A nanobody on the greasy edge of a bacterial thioesterase

The surface in question is mostly oily. A strand at the start of the target chain, a neighboring strand, part of a helix and the tail at the very end of the chain together form a patch rich in Phe, Val, Ile and Leu, with exposed backbone along its edge. The target is an acyl-CoA thioester hydrolase of the YbgC/YbaW family from Fusobacterium, and the binder is a nanobody whose three variable loops (CDR1, CDR2 and CDR3) cover this patch.

Target sequence: MFVFNYRIQKDDINYGGHVGNERALLFFQMVRMRFFEFLGVSEMDLGDGNGVIQKNAFVEYNRELFLNDTISIKIVNIEFSKLSFNIKYEIYNESNEKVINGSTLLVCFDYSNRKVKKLPDSFKEKVLKLA
Starting nanobody: QVQLQESGGGLVQAGGSLRLSCAASGITIKNNGIAWYRQTPGKQRERIAIIAFVGGIDYVDSVKGRFTISRDDAKNTMYLQMNSLIPEDTAVYYCNLAIFVDGEATNFWGRGTQVTVSS

Co-folded model of the target and the binder:
């Protein structure tokens, strides 16, 4: 698995004193951006000059989070298609309880021509060869 | 304390089969990348089979169709089924588990198990 550890900040907290629901997608983005950086790519360039756009997301909330809670944000699976990949996430608290899980479907995208493109073989190879 | 322990090696005649096991303790194999490596004297250790943490399975060409990597998450154990063995498969076989935390990869290794294929 690929893990990013993060401590809940004031900006994550709504007026009700817990983490806002919209923050889940930001947490997924945090670990995804670190994962791309680890592979030497980015959301704008997977290695061939084409990046990604997010087509959909799924989020399930299991437990509340509060200021200064430490979370482990994990990529636990990636499913590839010809033009896209679906990243699955799990987020755990300090007690190792699952607090959030979900997924993001990312589609390979040519920003210059604004068209969907085939996922680069080099990117797939980098991901599939991670032990 | 993370520990990987291989078993199931030994002497086998060409054309035979062996099943290697690797039991993990101190870490769960679920959602982690697992692999088998082998090494012959004087050569670098070679990764021959992998289940990537994202679920993809791959093999080097020399073992495709003959070797199968698998896992049993409930037993916290990975396996290598080796069929149609040839003398060139003689090596020390190592199991491997990798984790990726905050931009750092950490690899855990078993001590190795000898496989010897006689003609």
């Amino acid at each position: 698995m690929f893990v990013f550890n993060y401590r809940i900040q004031k900006d994550d907290i709504n007026y009700g004193g817990h983490v806002g629901n919209e923050r889940a997608l930001l947490f997924f983005q945090m670990v995804r951006m670190r994962f791309f950086e680890f592979l030497g790519v980015s959301e704008m360039d997977l290695g061939d000059g084409n990046g990604v756009i997010q087509k959909n997301a799924f989020v399930e909330y299991n437990r509340e989070l509060f200021l200064n809670d430490t979370i482990s944000i994990k990529i636990v699976n990636i499913e590839f298609s010809k033009l896209s990949f679906n990243i699955k996430y799990e987020i755990y608290n300090e007690s190792n309880e699952k607090v959030i899980n979900g997924s993001t479907l990312l589609v390979c995208f040519d920003y210059s021509n604004r068209k969907v493109k085939k996922l680069p073989d080099s990117f797939k190879e980098k991901v599939l060869k991670l032990a | 304390q993370v520990q990987l322990q291989e078993s199931g090696g030994g002497l086998v005649q060409a054309g035979g089969s062996l099943r290697l096991s690797c039991a993990a303790s101190g870490i769960t194999i679920k959602n982690n990348g697992i692999a088998w490596y082998r090494q012959t004297p004087g050569k670098q250790r070679e990764r021959i089979a992998i289940i990537a943490f994202v679920g993809g399975i791959d093999y080097v060409d020399s073992v495709k169709g003959r070797f199968t990597i698998s896992r049993d998450d409930a037993k916290n154990t990975m396996y290598l089924q080796m069929n149609s063995l040839i003398p060139e498969d003689t090596a020390v076989y190592y199991c491997n588990l990798a984790i990726f935390v905050d931009g750092e990869a950490t690899n855990f290794w078993g001590r190795g198990t000898q496989v010897t294929v006689s003609s």

Residues are numbered sequentially along each chain as shown. The structures here are computer models, and the binding outcomes are likewise estimates from predicted interface scores; nothing has been measured in the laboratory.

In the starting model, CDR2 supplies much of the oily contact. Binder Phe53 lies against target Met1, Phe35, Ile75 and Leu130, while its neighbor Val54 meets target Ile78, Val127 and Leu128. In CDR3, binder Phe100 packs against target Phe2, Phe38, Leu130 and Ala131, and its backbone pairs with that of target Met1 and Val3. Binder Asp102 adds polar contacts to target Asn5. In CDR1, the Asn32 side chain hydrogen-bonds to the backbone of target Met1. This design is the first reference, and each variant is compared with the reference of the moment.

What does a small hydroxyl do at the CDR3 glycine near the target helix, in p.Gly103Ser?

Result: the variant is predicted to bind about as well as the reference, which stays in place. Gly103 only grazes target Phe38. Ser103 comes near target Phe2 and Arg34 as well, but none of these becomes a substantial contact. The small side chain probably adds too little to matter.

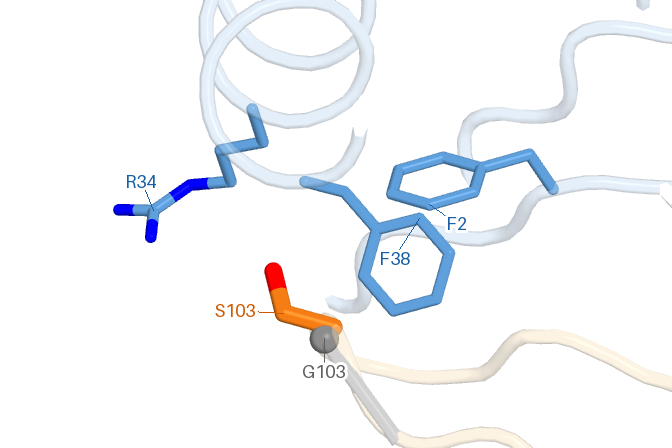
The p.Gly103Ser mutation near target Phe2, Arg34 and Phe38, with the old side chain in gray, the new one in orange and the target residues in blue. Dashes in these pictures mark polar contacts in a single prediction; only those that persist from model to model count as bonds in the text.

Can a large aromatic find a partner further along CDR3, in p.Ala105Tyr?

Result: the mutation is expected to hurt, and the reference is kept. Ala105 has no lasting contact with the target, so there is little to lose at the position itself. The model of the variant is not reliable enough to show where Tyr105 goes, and the contacts leave the drop unexplained.

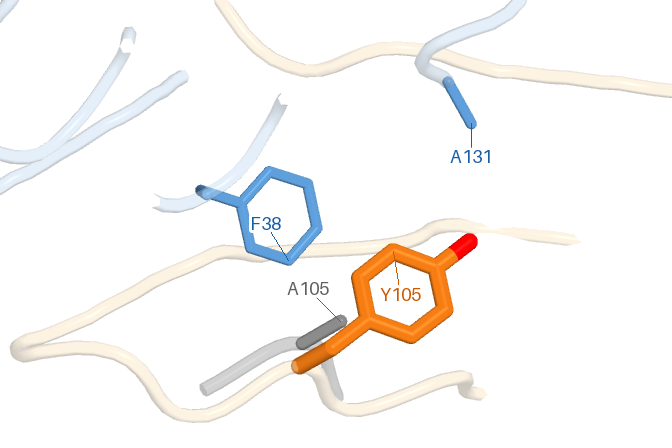
The p.Ala105Tyr mutation, shown with target Phe38 and Ala131.

What happens when CDR1 gets a longer amide and a CDR3 aromatic gains a hydroxyl, in p.Asn32Gln + p.Phe100Tyr?

Result: the pair is superior by the score and becomes the new reference. Gln32 keeps the side-chain hydrogen bond to the backbone of target Met1 and now also packs against that residue. Tyr100 still covers target Phe2, Phe38, Leu130 and Ala131, and its side chain gains a hydrogen bond to the backbone of Ala131. Its backbone stays paired with target Val3, though the pairing with Met1 is no longer seen. Elsewhere, the backbone of binder Val54 picks up a hydrogen bond to target Asn77. Tyr plausibly suits a spot that is oily but borders exposed backbone, yet the two mutations arrive together and their shares can't be separated.

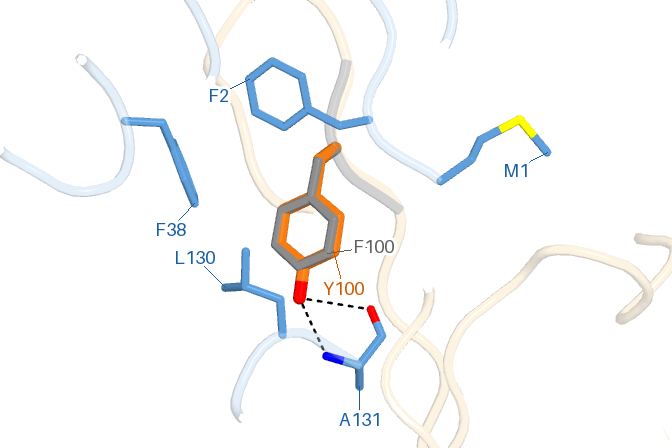
The p.Phe100Tyr mutation among target Met1, Phe2, Phe38, Leu130 and Ala131.

How does CDR2 respond to a reshaped aliphatic beside a new negative charge, in p.Ile51Leu + p.Phe53Asp?

Result: this variant is predicted to bind far more weakly, so the reference is unchanged. In the reference, Ile51 only brushes target Ala131, whereas Phe53 packs against target Met1, Phe2, Phe35, Ile75 and Leu130 and pairs backbone to backbone with Leu130. No trustworthy placement emerges for the variant. A charged side chain in so oily a place is a likely problem, but this pair alone can't assign the blame.

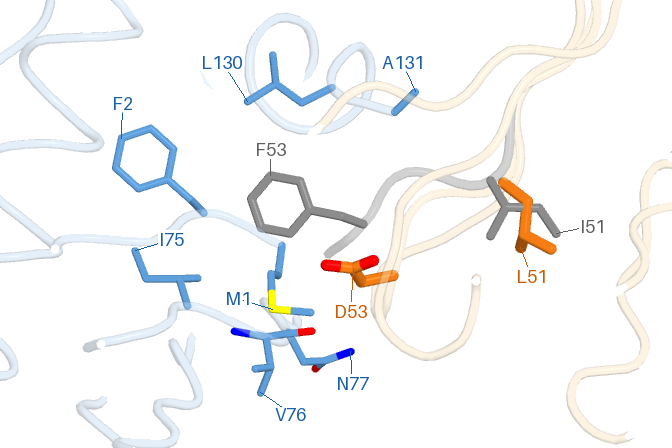
The p.Ile51Leu and p.Phe53Asp mutations, laid onto the earlier design's pose, with target Met1, Phe2, Ile75, Val76, Asn77, Leu130 and Ala131.

Is it enough for position 53 to be oily, or does size count too? The variant is p.Phe53Val.

Result: it is inferior by the score, by a large margin, and the reference stays. Val53 still packs against target Met1 and Leu130, touches Ala131 and keeps the backbone pairing with Leu130. What disappears is the contact with target Phe2, Phe35 and Ile75. Nearby, binder Val54 now packs on target Asn77 but loses its backbone hydrogen bond to it. The simplest inference is that Val is too small to fill the space Phe occupies.

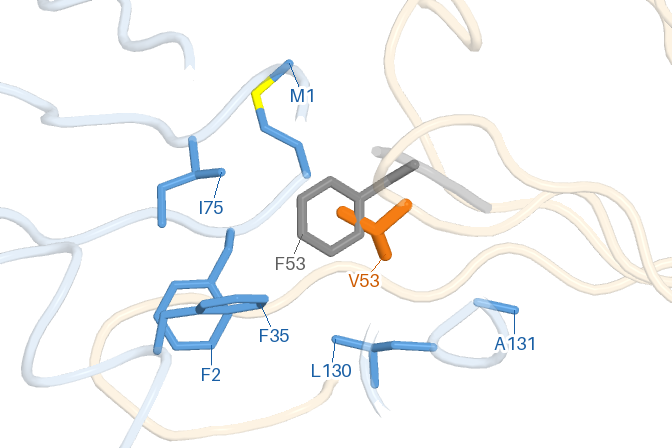
The p.Phe53Val mutation beside target Met1, Phe2, Phe35, Ile75, Leu130 and Ala131.

Can CDR3 trade its tyrosine for a short acid, in p.Tyr100Asp?

Result: the mutation is expected to hurt badly, and Tyr100 remains in the reference. That residue combines packing on target Phe2, Phe38, Leu130 and Ala131 with a side-chain hydrogen bond to the backbone of Ala131. The model gives no dependable position for Asp100. A small, charged side chain can't replace the aromatic surface, which probably accounts for much of the loss.

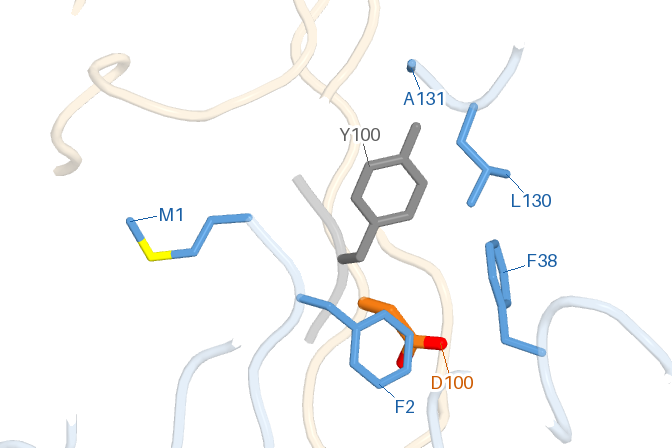
The p.Tyr100Asp mutation with target Met1, Phe2, Phe38, Leu130 and Ala131.

What if a CDR1 glycine gains a long polar side chain while a CDR3 acid becomes its neutral amide, in p.Gly33Gln + p.Asp102Asn?

Result: the pair is predicted to bind much more weakly, and the reference carries on. Gly33 sits close to target Ala131 with only slight contact. Asp102 does more: its side chain hydrogen-bonds to both the backbone and the side chain of target Asn5, and its backbone pairs with target Val3. The variant has no reliable pose, so neither the fate of these bonds nor the separate effect of each mutation can be read.

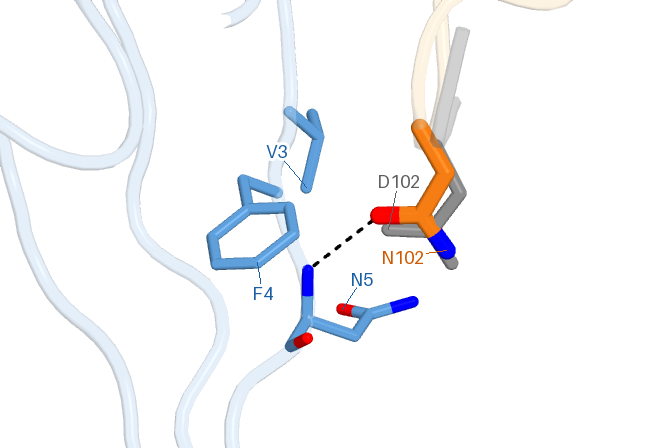
The p.Asp102Asn mutation near target Val3, Phe4 and Asn5.

Does more oily surface help where CDR3 meets the end of the target chain, in p.Ala98Leu?

Result: it is far inferior by the score, so Ala98 stays. Both Ala98 and Leu98 pack on target Ala131. The differences lie elsewhere: the side chain of binder Arg47 loses its hydrogen bond to the backbone of target Lys129, binder Ala52 loses its packing on Leu128, and binder Phe53 loses its backbone pairing with Leu130. Binder Val54 gains contact with Leu128. The bulkier Leu may push its surroundings out of place.

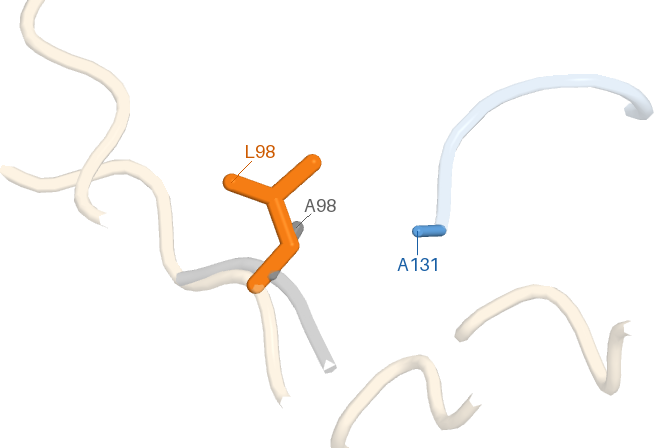
The p.Ala98Leu mutation beside target Ala131.

Can CDR2 reach more of the target's tail with a large aromatic and a nearby imidazole, in p.Ala52Tyr + p.Gly55His?

Result: the variant is predicted to bind more weakly, and the reference holds. Tyr52 does reach further, packing on target Lys129 and Leu130 as well as Leu128, while His55 merely grazes Asn77, as Gly55 does. Binder Phe53 and Val54 also gain contacts, with target Val76 and Leu128. Against this, the side-chain hydrogen bonds from binder Gln32 to the Met1 backbone and from Arg47 to the Lys129 backbone vanish, as does Phe53's contact with Phe35. The added bulk may cost more than it brings, though the two mutations aren't separated.

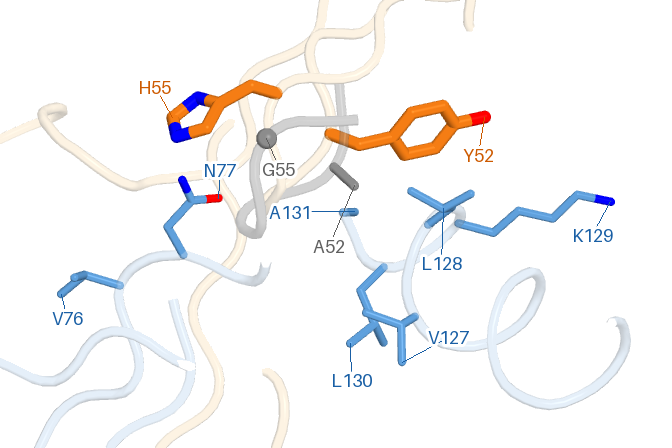
The p.Ala52Tyr and p.Gly55His mutations with target Val76, Asn77, Val127, Leu128, Lys129, Leu130 and Ala131.

Would a larger oily residue improve the CDR3 contact with target Val3, in p.Val101Phe?

Result: this mutation is expected to hurt, and Val101 is retained. Phe101 packs on target Val3 just as Val101 does. Next to it, however, the side chain of binder Asp102 loses its hydrogen bonds to target Asn5, and the backbone bond from binder Val54 to Asn77 goes too. The larger ring may disturb its polar neighbor.

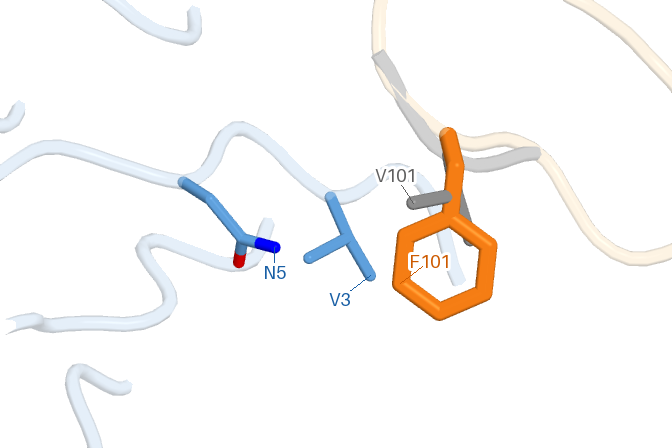
The p.Val101Phe mutation near target Val3 and Asn5.

How does the CDR1 glycine take to a bulky aromatic, in p.Gly33Phe?

Result: the variant is far inferior by the score, and Gly33 stays in the reference. The glycine makes only light contact with target Ala131, so its value is not obvious from its contacts. No dependable pose is found for Phe33. Lack of room for a side chain is a reasonable guess.

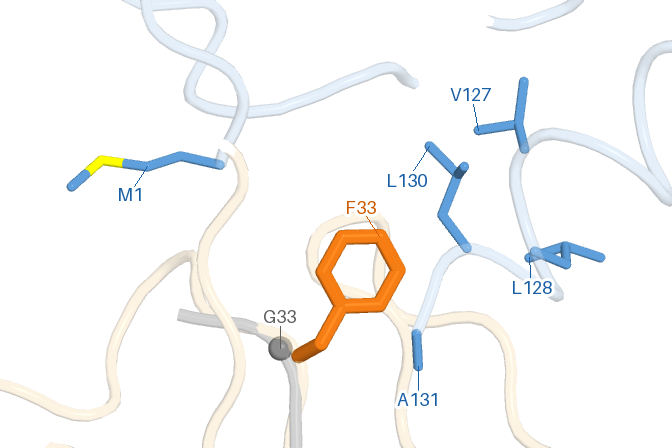
The p.Gly33Phe mutation around target Met1, Val127, Leu128, Leu130 and Ala131.

What does the acid at position 53 do without a companion mutation, in p.Phe53Asp?

Result: it is predicted to bind far more weakly, and the reference is unchanged. This isolates one half of the earlier pair with p.Ile51Leu: Asp53 is enough for a large loss by itself, while the effect of Leu51 stays unknown. Again the model offers no reliable placement. Losing the Phe surface and placing a charge among oily residues are both likely contributors.

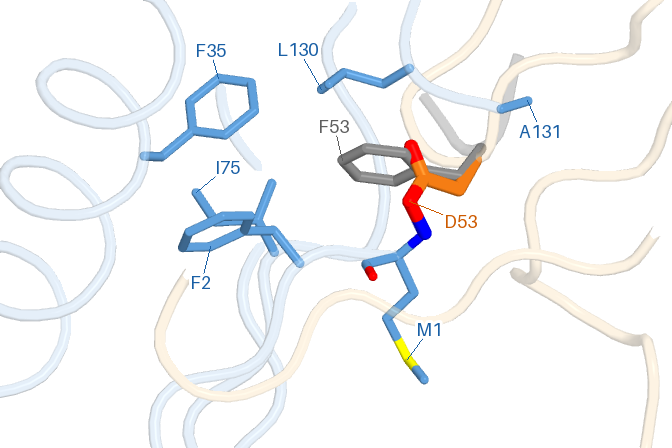
The p.Phe53Asp mutation with target Met1, Phe2, Phe35, Ile75, Leu130 and Ala131.

Does a long, positively charged side chain fare differently there, in p.Phe53Arg?

Result: the mutation is expected to hurt severely, so Phe53 remains. Arg has length, but its charge is a poor match for target Phe2, Phe35, Ile75 and Leu130. Its pose is too uncertain to describe any new contacts.

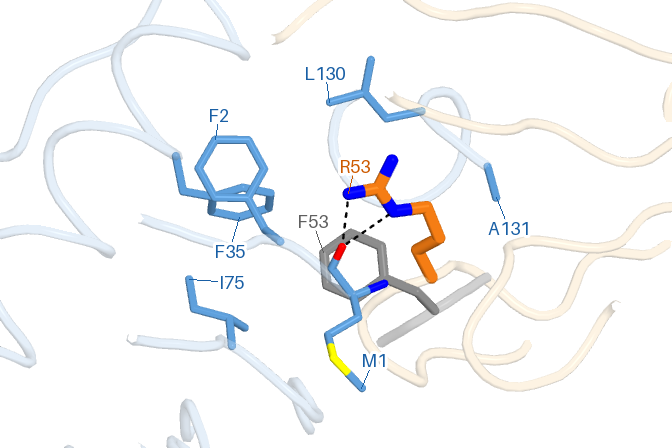
The p.Phe53Arg mutation with target Met1, Phe2, Phe35, Ile75, Leu130 and Ala131.

Can the next CDR2 residue use a much larger aromatic, in p.Val54Trp?

Result: the variant is inferior by the score, and Val54 is kept. Trp54 actually gathers more contacts, packing on target Asn77, Ile78, Phe80, Val127 and Leu128, with its side chain hydrogen-bonded to the Val127 backbone and its own backbone paired with Ile78. But binder Ala52 loses contact with Leu128, and Phe53 loses its backbone pairing with Leu130. Fitting the larger ring may come at the neighbors' expense.

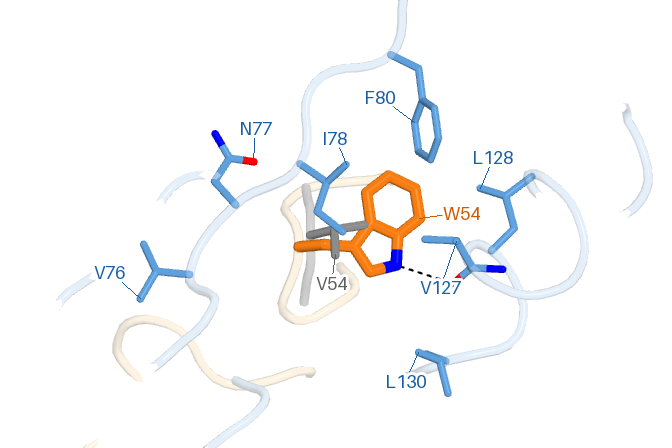
The p.Val54Trp mutation among target Val76, Asn77, Ile78, Phe80, Val127, Leu128 and Leu130.

Is a very small side chain acceptable at the CDR1 glycine, in p.Gly33Ser?

Result: it is predicted to bind far more weakly, and the glycine stays. Even Ser, only slightly larger than Gly, leaves the model without a trustworthy pose. This fits the idea that position 33 has little space for any side chain, although the contacts can't confirm it.

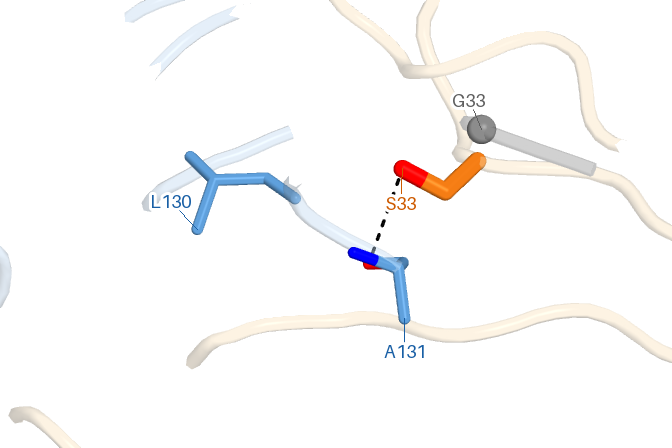
The p.Gly33Ser mutation near target Leu130 and Ala131.

What happens when the CDR2 tryptophan is joined by a CDR3 amide, in p.Val54Trp + p.Gly103Asn?

Result: the pair is expected to hurt greatly, and the reference stands. Trp54 makes the same contacts as it does alone, with the same losses at binder Ala52 and Phe53. Asn103 comes near target Phe2, Arg34, Glu37 and Phe38 without settling firmly on any of them. The drop is larger than for Trp54 alone, which hints that Asn103 adds to the harm, but that mutation is not tested by itself.

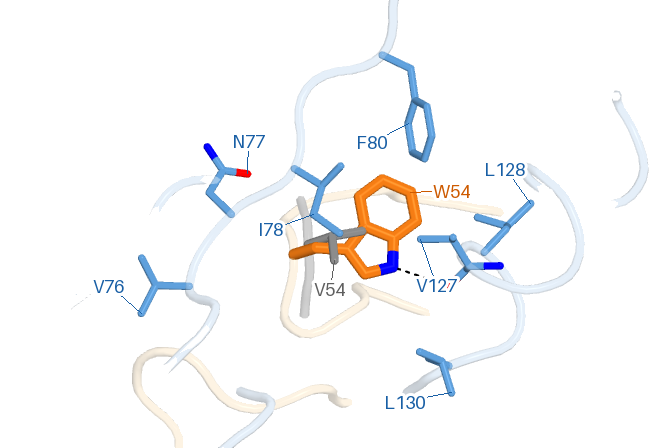
The p.Val54Trp mutation, from the variant that also carries p.Gly103Asn, with target Val76, Asn77, Ile78, Phe80, Val127, Leu128 and Leu130.

Could a polar side chain at position 98 exploit the backbone at the target's tail, in p.Ala98Asn?

Result: it is far inferior by the score, and Ala98 remains. Asn98 does form a side-chain hydrogen bond to the backbone of target Ala131 and still packs on that residue. The backbone bond from binder Val54 to target Asn77 is lost. Since Leu also fares badly here, limited room for anything larger than Ala is a fair inference.

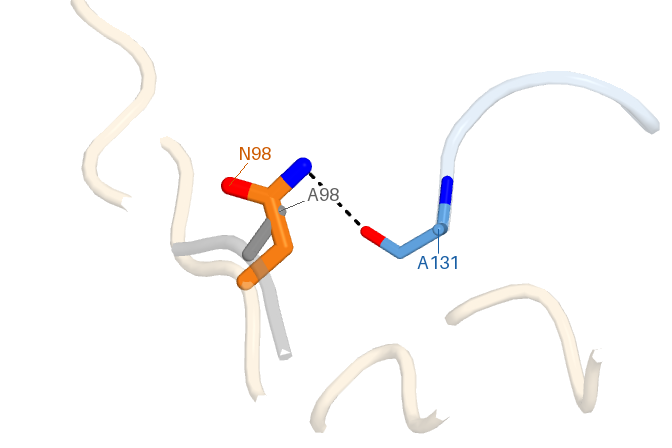
The p.Ala98Asn mutation beside target Ala131.

Does an aromatic suit the CDR1 position next to the sensitive glycine, in p.Ile34Phe?

Result: the mutation is expected to help, and the variant becomes the new reference. Phe34, like Ile34, touches target Ala131 only lightly. The contacts therefore don't account for the gain. An indirect effect, such as better support for the loops, is possible but not shown.

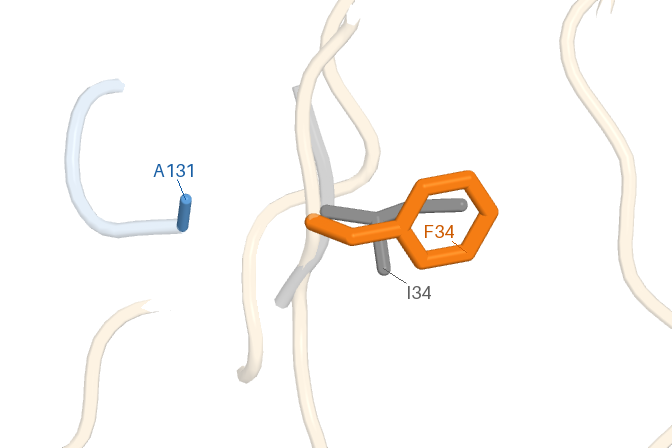
The p.Ile34Phe mutation near target Ala131.

That last variant is the best design overall. It combines p.Asn32Gln, p.Ile34Phe and p.Phe100Tyr, and is predicted to bind much more tightly than the starting nanobody, with moderate confidence in the modelled interface.

Final nanobody: QVQLQESGGGLVQAGGSLRLSCAASGITIKNQGFAWYRQTPGKQRERIAIIAFVGGIDYVDSVKGRFTISRDDAKNTMYLQMNSLIPEDTAVYYCNLAIYVDGEATNFWGRGTQVTVSS

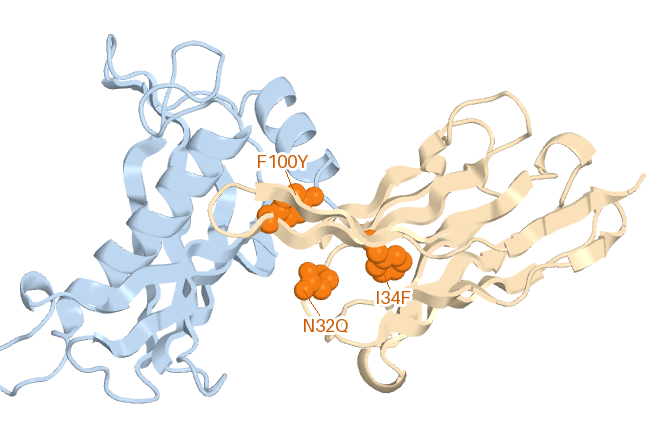
The whole final complex, with the target in pale blue, the binder in pale orange and the side chains that differ from the start as orange spheres.

What does this target want from a binder? The predictions favor a large aromatic at binder position 53, where Phe fills an oily site lined by target Met1, Phe2, Phe35, Ile75 and Leu130; Val, Asp and Arg all fare far worse. At position 100 they favor another aromatic, and Asp is a poor substitute. Tyr there can cover oily residues and also bond to the target's backbone, though its advantage over Phe is not separated from that of Gln32.

Around these two anchors, compact residues do best. Gly33 tolerates neither Ser nor Phe, and Gln fails there too, in company with p.Asp102Asn. Ala98 gives way to neither Leu nor Asn. Val54 and Val101 are both preferred to the larger aromatics tried, and Tyr at position 52 does poorly alongside His55. Position 103 accepts Ser without benefit.

For polar contacts, the models point to an amide at position 32 facing the Met1 backbone and to Asp102 facing Asn5, although Asp102 is never tested on its own. Phe34 is favored for reasons the contacts don't reveal. The things to avoid are charge at the two aromatic anchors and extra bulk in the tight places, even when it promises new contacts: Trp54 and Asn98 both gain some and still score worse.